Interviewer: The target is an IraD/Gp25-like domain-containing protein from an Ectothiorhodospiraceae bacterium.

Target sequence: MSNERLLKRIKQWNMRQVPAADHNVYIESVLADLSMLYNTQHGTALIDDAYGLPDFTNIFNNLTPPDIDMMQRAIMDTTNRFEPRLKSVTVNHEDRKNEFGLLRFTVSAQLMYLDGLSPLNYSVLLNGDGSVAIEVK

Starting minibinder: PPSLEEIVKAYLELGFSPHLAVRIVFAHKDKFSAEERLRAIALILKNAGKPELAKELRELFKKSGSDEVLKEFVRKHFGKNFFN

Predicted complex (target, then binder):
Amino acid sequence: MSNERLLKRIKQWNMRQVPAADHNVYIESVLADLSMLYNTQHGTALIDDAYGLPDFTNIFNNLTPPDIDMMQRAIMDTTNRFEPRLKSVTVNHEDRKNEFGLLRFTVSAQLMYLDGLSPLNYSVLLNGDGSVAIEVK
Amino acid sequence: PPSLEEIVKAYLELGFSPHLAVRIVFAHKDKFSAEERLRAIALILKNAGKPELAKELRELFKKSGSDEVLKEFVRKHFGKNFFN
């Protein structure tokens, strides 16, 4: 059996087993995997030292526009590299008043589900303690 | 039905990272034995260019054979918060 035919069968099997009937459960699974990705510091996963995000805790001591740009690109790059179910990823910094000790980025992407793409929008919140939270609108 | 190794191989060919491939292994834990999951994880490690880690995992599993050995190995090499 060729790899192409086996891959097609496994895609169909996975779509039927992974929550094909419940779009929200599928989204929750993708967001959980993104949370694992964003909460892994570069160099701490031996299997791939590029997995995750750079250590950003020190930037909160003296936050600069280049630090924000670096983190924006880091989020976009790691998402594109390690989350293949998202396409057309764009990342923007969102400055909200009274959110001290926190960097907020909005992520807009197209989520691959079954045979189609649908928009997925969420926020990535970098906390000064090194933790990362994901908020869905 | 495909074997767990065939499932994992297909996901790796689709561009899934080793992290996502291992999460798929554990998402199907009720369908596959610990030994089947060991072989799938070893395949993931070899595909990632880490055959030495695949050997280490197999030797650890020979001593215990438990699912906890697999989980502890994954925490060590894929991230301490992998199962959180």
């Amino acid at each position: 059996m060729s790899n192409e035919r086996l891959l097609k069968r496994i895609k169909q099997w996975n779509m039927r087993q992974v929550p094909a009937a419940d779009h929200n459960v599928y989204i929750e699974s993708v967001l959980a995997d993104l949370s694992m990705l964003y909460n892994t510091q570069h160099g701490t996963a031996l299997i791939d030292d590029a997995y995750g995000l750079p250590d950003f805790t020190n930037i909160f001591n003296n936050l600069t526009p280049p630090d924000i740009d670096m983190m924006q690109r880091a989020i976009m790059d790691t998402t594109n590299r390690f989350e293949p179910r998202l396409k057309s990823v764009t990342v923007n910094h969102e400055d909200r008043k009274n959110e001290f000790g926190l960097l907020r980025f909005t992520v807009s992407a197209q989520l691959m589900y079954l045979d189609g793409l649908s928009p997925l929008n969420y926020s990535v919140l970098l906390n000064g303690d090194g933790s990362v939270a994901i908020e869905v609108k | 039905p495909p074997s767990l190794e065939e499932i994992v191989k297909a996901y790796l060919e689709l561009g899934f990272s080793p992290h996502l491939a291992v999460r798929i292994v554990f998402a199907h834990k009720d369908k596959f034995s610990a030994e089947e999951r060991l072989r799938a994880i070893a395949l993931i490690l070899k595909n990632a260019g880490k055959p030495e880690l695949a050997k280490e995992l197999r030797e650890l599993f020979k001593k215990s054979g438990s699912d906890e050995v697999l989980k502890e190995f994954v925490r060590k090499h894929f991230g301490k918060n992998f199962f959180n």

Designer: All the structures and binding effects discussed here are computed, and none has been measured.

Interviewer: What happens with glutamate in place of the binder's Lys9, a first-helix residue with no steady target contact?

Designer: By the model, the mutant is about as likely to bind as the starting design, which remains our template. Glu9 makes no steady contact either, which probably explains why reversing the charge matters little. Binder His28 gains a hydrogen bond to target Asn14, without evident benefit.

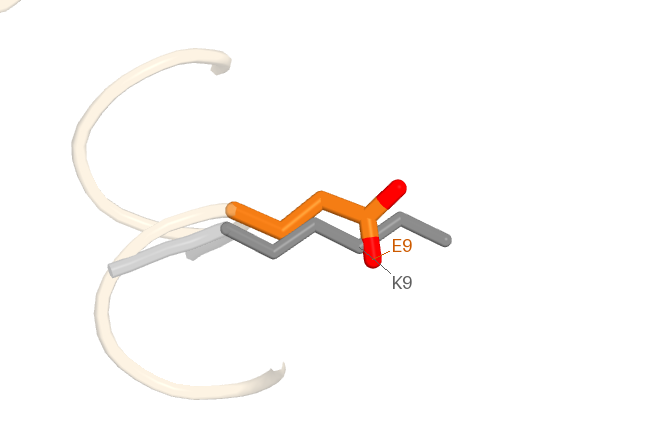
Glutamate in place of binder Lys9, with no target residue near enough to draw; close-ups show old side chains in gray, new ones in orange and target residues in blue. Each close-up shows one of several predicted models, with close polar atoms joined by dashes; some don't hold up in repeat predictions, and the text doesn't count them.

Interviewer: Next come isoleucine in place of Pro2 and tryptophan in place of Arg23. The proline rests on target Ile10, while the arginine, in the second helix, forms a salt bridge with target Asp33 and lies against Met36.

Designer: The model finds this mutant far less likely to bind and cannot place it reliably on the target. Tryptophan is bulky and cannot form that salt bridge, a plausible cause, though the Pro2 mutation may contribute.

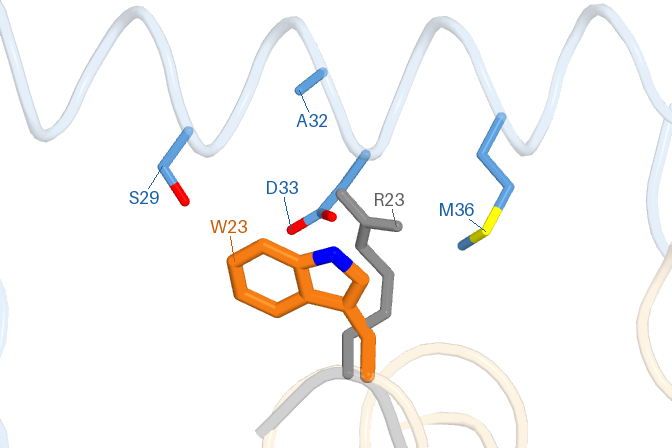
Tryptophan in place of binder Arg23, overlaid on the template's pose near target Ser29, Ala32, Asp33 and Met36.

Interviewer: How about lysine in place of Glu13, which grazes target Asn3 and Leu7, with glutamate in place of His77, whose backbone hydrogen-bonds to that of target Leu46 and Ile47?

Designer: Binding becomes less likely in the model. Lys13 settles against Asn3 and Glu77 keeps the backbone bonds, but binder Pro18 and Ala48 lose contact with Ile47. A charge beside that greasy target loop may be unwelcome, although the mutations cannot be judged separately.

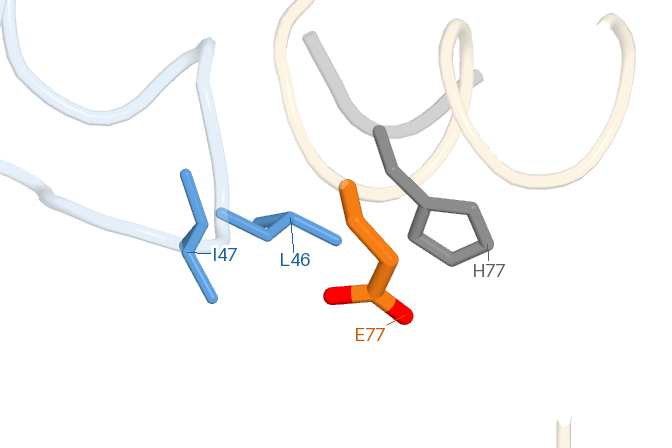
Glutamate in place of binder His77, beside target Leu46 and Ile47.

Interviewer: And serine in place of Gly15, a loop residue that only brushes target Pro84?

Designer: That mutant is also predicted to be less likely to bind. Serine still only brushes Pro84, while binder Ala10 loses target Leu7 and binder Ala48 loses target Ile47. Glycine allows backbone angles that other residues resist, so it may help this turn position the helices.

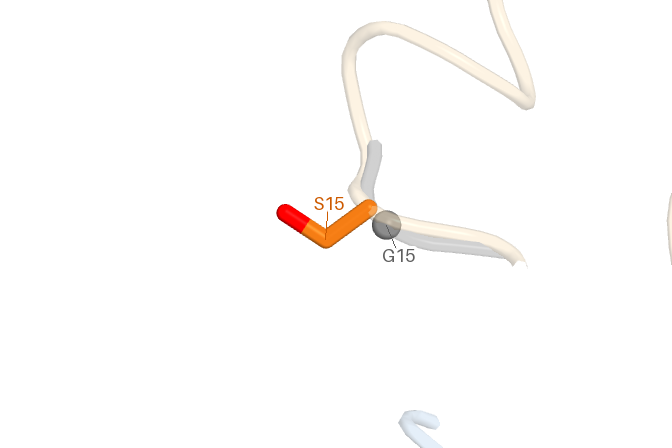
Serine in place of binder Gly15, with no target residue close enough to show.

Interviewer: The binder's Ala48, in the third helix, sits against target Ile47. What does isoleucine in its place do?

Designer: It leaves the design far less likely to bind, by the model, with no dependable bound arrangement. Both partners are hydrophobic, but the space probably has no room for a larger, branched side chain.

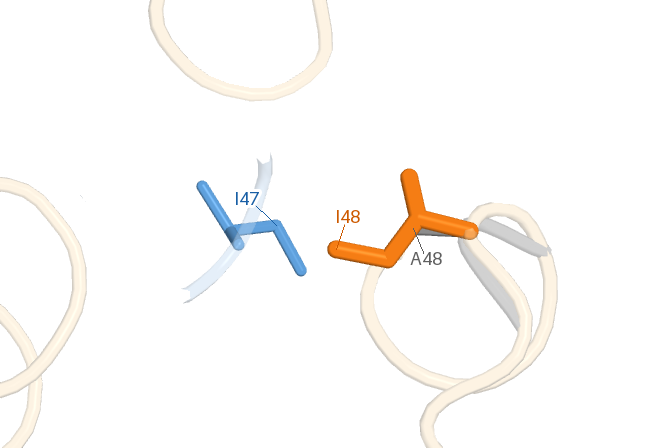
Isoleucine in place of binder Ala48, overlaid on the template's pose beside target Ile47.

Interviewer: Now take aspartate in place of Glu13, leucine in place of Ser17, glutamate in place of Arg23 and phenylalanine in place of Leu45. On the target, Glu13 grazes Asn3 and Leu7, Ser17 grazes Tyr51 and Phe82, and Leu45 grazes Ile47. Arg23 pairs with Asp33 and touches Met36.

Designer: The model rates the combination far less likely to bind and settles on no trustworthy complex. Glu23 would face Asp33 with a like charge, replacing attraction with repulsion. That is a reasonable suspect, but any of the other mutations could share the blame.

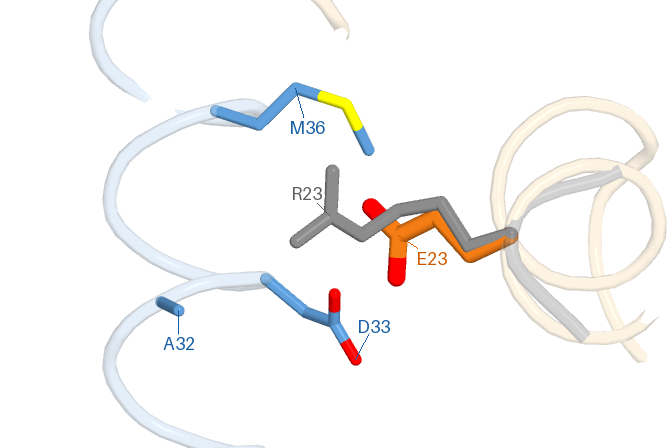
Glutamate in place of binder Arg23, overlaid on the template's pose near target Ala32, Asp33 and Met36.

Interviewer: What about phenylalanine in place of His19, lysine in place of Arg39, tyrosine in place of His77 and leucine in place of Gly79? His19 touches target Met36 and Tyr51, His77 makes the backbone bonds, and the other two have no steady target contact.

Designer: This mutant is far more likely to bind, by the model, and becomes the template. Phe19 nestles among target Ala45, Ile47, Asp48, Tyr51 and Phe82. Leu79 reaches Met36, Thr40 and Tyr51, and Tyr77 keeps the backbone bonds while leaning on Leu46. Lys39 makes no steady contact. Binder Asn81 picks up Met36, though Ala10, Pro18 and Arg23 give up some packing. Covering this largely nonpolar surface probably drives the gain, but no single mutation can claim it.

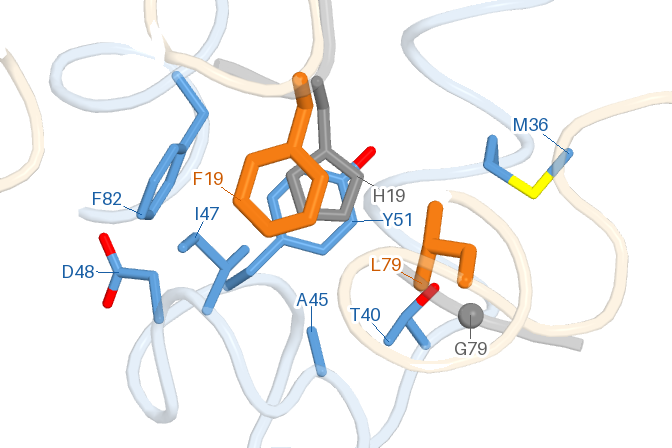
Phenylalanine in place of binder His19 and leucine in place of Gly79, among target Met36, Thr40, Ala45, Ile47, Asp48, Tyr51 and Phe82.

Interviewer: On that template, consider serine in place of both Leu20 and Lys62, asparagine in place of Tyr77, and glycine in place of Leu79. Leu20 lies against target Asp33, Glu83 and Pro84, Lys62 has no steady contact, and Tyr77 and Leu79 sit as you just described.

Designer: In the model, the result is far less likely to bind, and the binder shifts on the target. Ser20 hydrogen-bonds to Asp33, Ser62 remains out of contact, Asn77 keeps only the backbone bonds, and Gly79 merely skims Thr44 and Ala45. Binder Phe19 also loses target Phe82. The new hydrogen bond apparently cannot repay so much lost hydrophobic packing.

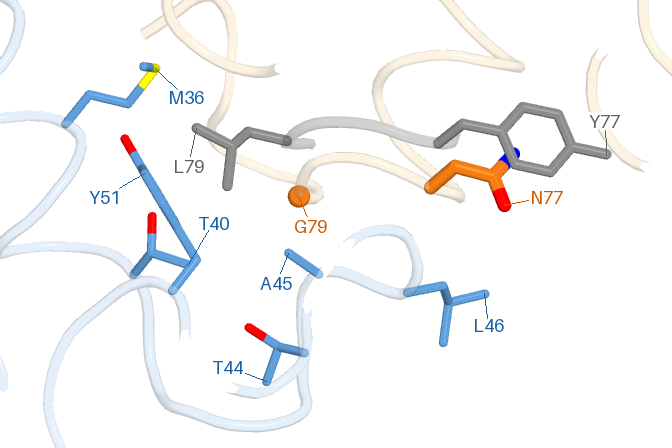
Asparagine in place of binder Tyr77 and glycine in place of Leu79, near target Met36, Thr40, Thr44, Ala45, Leu46 and Tyr51.

Interviewer: Suppose we have phenylalanine in place of Ala10, which touches target Ile10, and tyrosine in place of Phe78, which touches target Ile47.

Designer: The pair is less likely to bind, according to the model. Phe10 spreads over target Leu6, Leu7 and Ile10, and Tyr78 stays on Ile47, but binder Asn81 loses Met36. The extra bulk at position 10 or the hydroxyl at 78 may fit poorly, despite the wider contact.

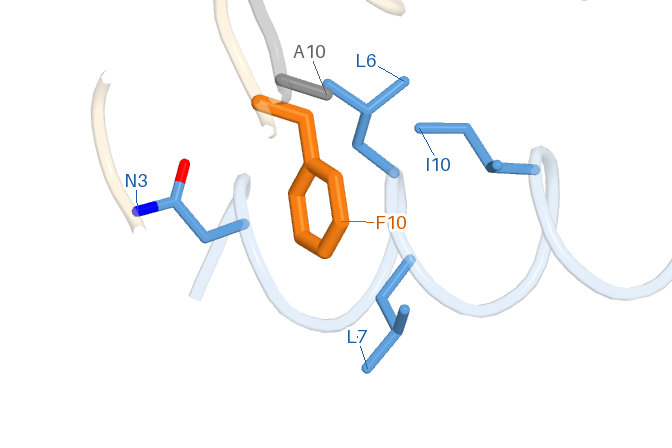
Phenylalanine in place of binder Ala10, near target Asn3, Leu6, Leu7 and Ile10.

Interviewer: What of isoleucine in place of Lys76, which sits in the fifth helix and scarcely reaches target Leu46?

Designer: The prediction makes it far less likely to bind. Ile76 hardly touches Leu46 either, and binder Asn81 loses Met36, which seems too little to explain the drop. Perhaps a side chain branched so near the backbone disturbs the helix next to Tyr77.

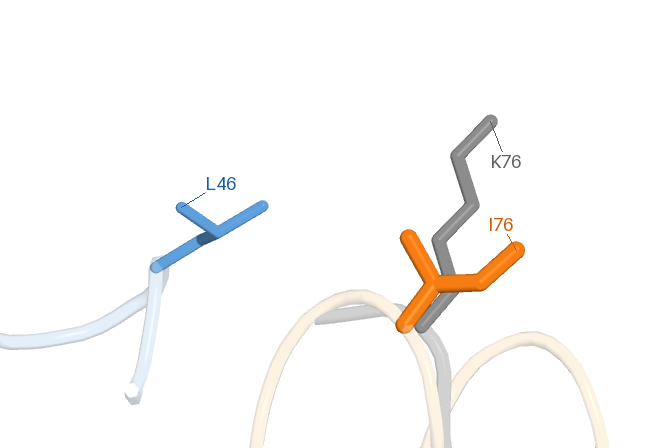
Isoleucine in place of binder Lys76, beside target Leu46.

Interviewer: Then there is methionine in place of Ala10, again on target Ile10, with phenylalanine in place of Tyr77, which packs and makes backbone bonds at the target's Leu46 loop.

Designer: This one comes out less likely to bind in the model. Met10 adds contact with target Leu7, and Phe77 preserves the tyrosine's contacts, so these offer no explanation. Both mutants that enlarge Ala10 fall behind, hinting that small is preferable there, but each carries another mutation.

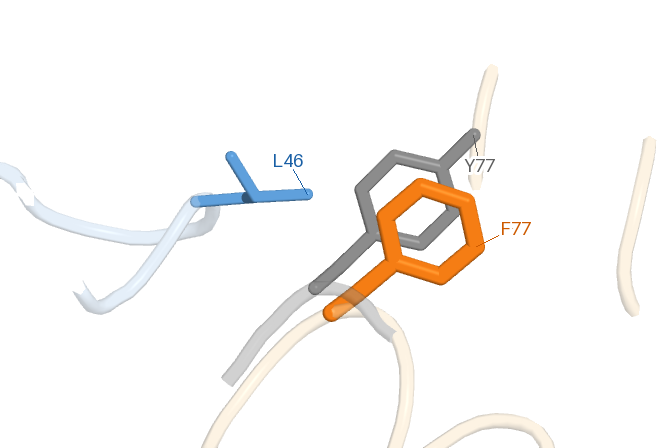
Phenylalanine in place of binder Tyr77, beside target Leu46.

Interviewer: How does glycine in place of Pro1 fare alongside proline in place of Lys80? Pro1 brushes target Arg9 and Trp13, and Lys80, in a loop, has no steady contact.

Designer: By the model, this mutant is more likely to bind, and it takes over as the template. Gly1 has no steady contact, while Pro80 rests on target Thr44. Proline may also stiffen the loop carrying Leu79, though the glycine's share is unknown.

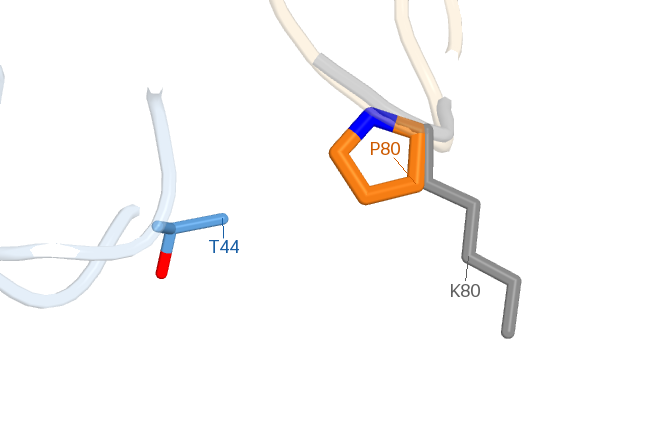
Proline in place of binder Lys80, beside target Thr44.

Interviewer: And isoleucine in place of Lys76 on this template, where the lysine still just grazes target Leu46?

Designer: Once again the model judges it far less likely to bind. Ile76 remains at the edge of Leu46, and the contacts give no reason for the loss. The repeat suggests that this position matters in some way beyond direct packing.

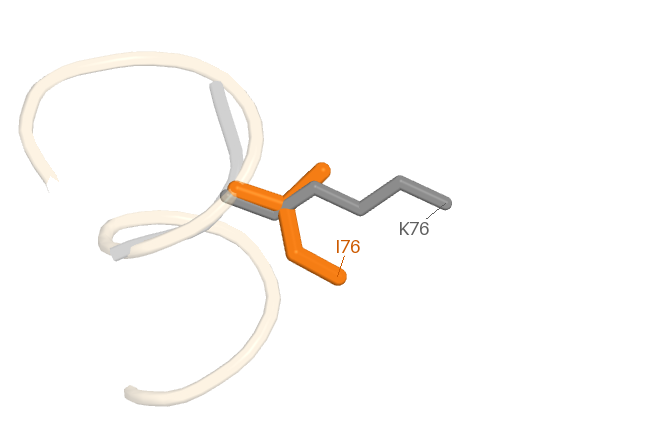
Isoleucine in place of binder Lys76, with no target residue drawn nearby.

Interviewer: Consider lysine in place of Glu13, serine in place of Gly15, proline in place of Phe16 and arginine in place of Phe19. Glu13 now lies on target Leu7, Gly15 brushes Pro84, Phe16 covers Pro84 and Arg85, and Phe19 fills the site around Ile47 and Tyr51.

Designer: Binding is far less likely by the model, which finds no convincing placement. The mutant removes both aromatic rings and puts a charge into a mostly nonpolar site, either of which could be costly. The serine already does harm on its own in the starting design.

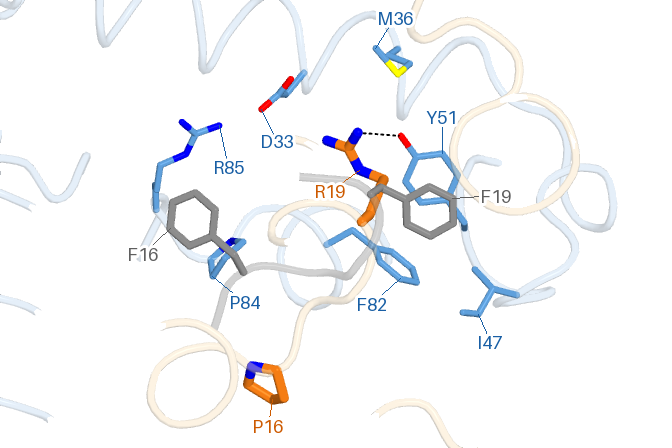
Arginine in place of binder Phe19 and proline in place of Phe16, overlaid on the template's pose near target Asp33, Met36, Ile47, Tyr51, Phe82, Pro84 and Arg85.

Interviewer: What if the only mutation is leucine in place of Glu13, against target Leu7?

Designer: The model makes that more likely to bind, so Leu13 joins the template. It contacts both Asn3 and Leu7, and binder Glu6 and Lys9 now reach target Leu6. A nonpolar side chain probably suits this leucine-rich helix face better than a charged one, which is consistent with the lysine and aspartate mutants.

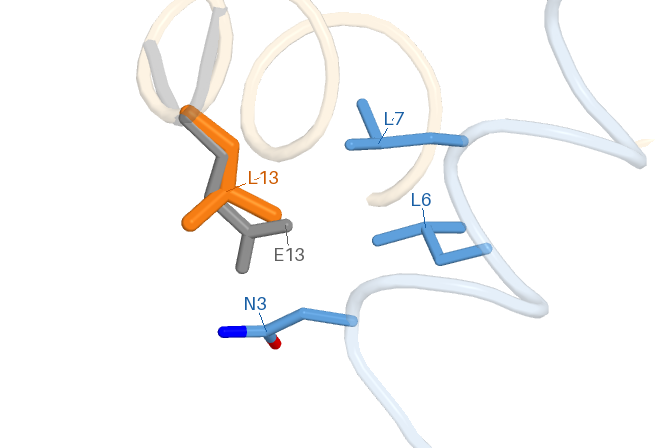
Leucine in place of binder Glu13, near target Asn3, Leu6 and Leu7.

Interviewer: What about leucine in place of both Ile7, which lies on target Trp13, and Phe78, which lies on target Ile47?

Designer: Conservative as they look, they make the design far less likely to bind in the model. Leu7 of the binder touches target Ile10 and Trp13, and Leu78 still meets Ile47. Some packing is gained elsewhere, but binder Tyr11 and Lys31 lose their hydrogen bonds to target Asn14 and Gln17, and Leu79 loses Met36. Altered side-chain shapes may unsettle both regions.

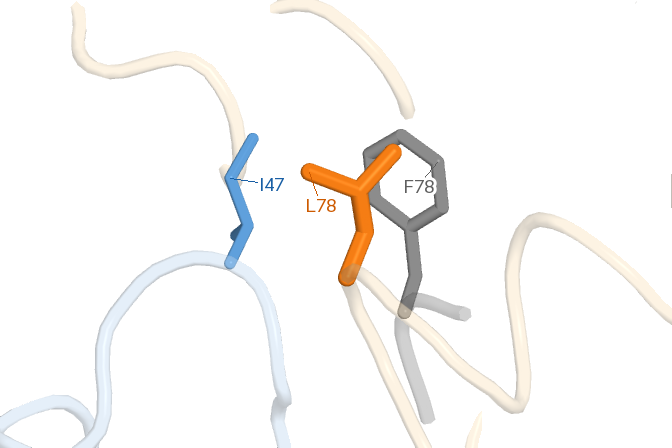
Leucine in place of binder Phe78, beside target Ile47.

Interviewer: And glutamine in place of Lys76, at the fringe of target Leu46, with methionine in place of Phe78, on target Ile47?

Designer: This mutant, too, is far less likely to bind, by the model. Gln76 skims Thr44 and Leu46, and Met78 keeps Ile47. Binder Asn81 trades Met36 for a hydrogen bond to the backbone of target Asn39. These contacts do not account for so large a loss. Every mutant replacing Lys76 or Phe78 fares poorly, although Phe78 is never changed alone.

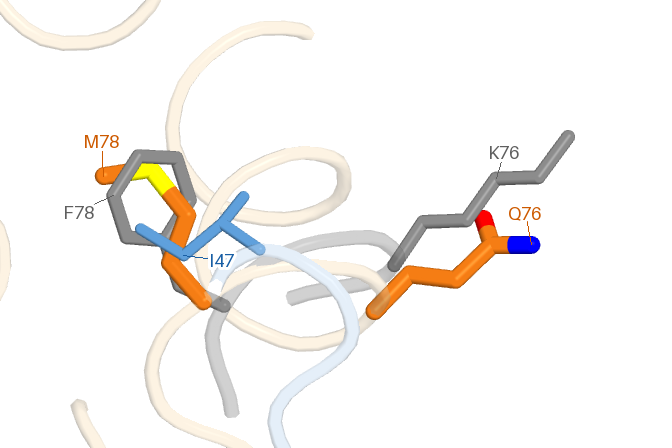
Methionine in place of binder Phe78 and glutamine in place of Lys76, with target Ile47.

Interviewer: Which design comes out best overall?

Designer: The template carrying Gly1, Leu13, Phe19, Lys39, Tyr77, Leu79 and Pro80. By the model it is far more likely to bind than the starting design, and its interface is confidently predicted.

Final sequence: GPSLEEIVKAYLLLGFSPFLAVRIVFAHKDKFSAEERLKAIALILKNAGKPELAKELRELFKKSGSDEVLKEFVRKYFLPNFFN

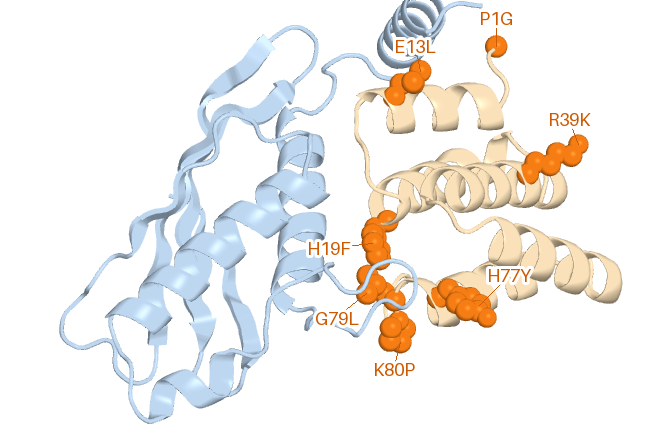
The final complex, with the target in pale blue, the binder in pale orange and side chains that differ from the start as orange spheres.

Interviewer: What does this target want from a binder?

Designer: The predictions favor close hydrophobic packing around target Met36, Leu46, Ile47 and Tyr51. That means aromatic rings at binder positions 19, 77 and 78, leucine at 79 and proline at 80, with the backbone of 77 bonded to the target loop. Some of these choices are supported only in combination.

On the target's first helix, they favor nonpolar Leu13 against Leu7, and keeping binder Ile7 on Trp13. Binder Phe16 and Leu20 cover target Pro84. The polar partners worth retaining are binder Arg23 with Asp33, Tyr11 with Asn14, and Lys31 with Gln17.

The predictions argue against added bulk at binder Ala48 and possibly Ala10, charges facing the greasy patches, and an acid opposite target Asp33. They also favor leaving binder Gly15 and Lys76 alone, even though both hardly touch the target.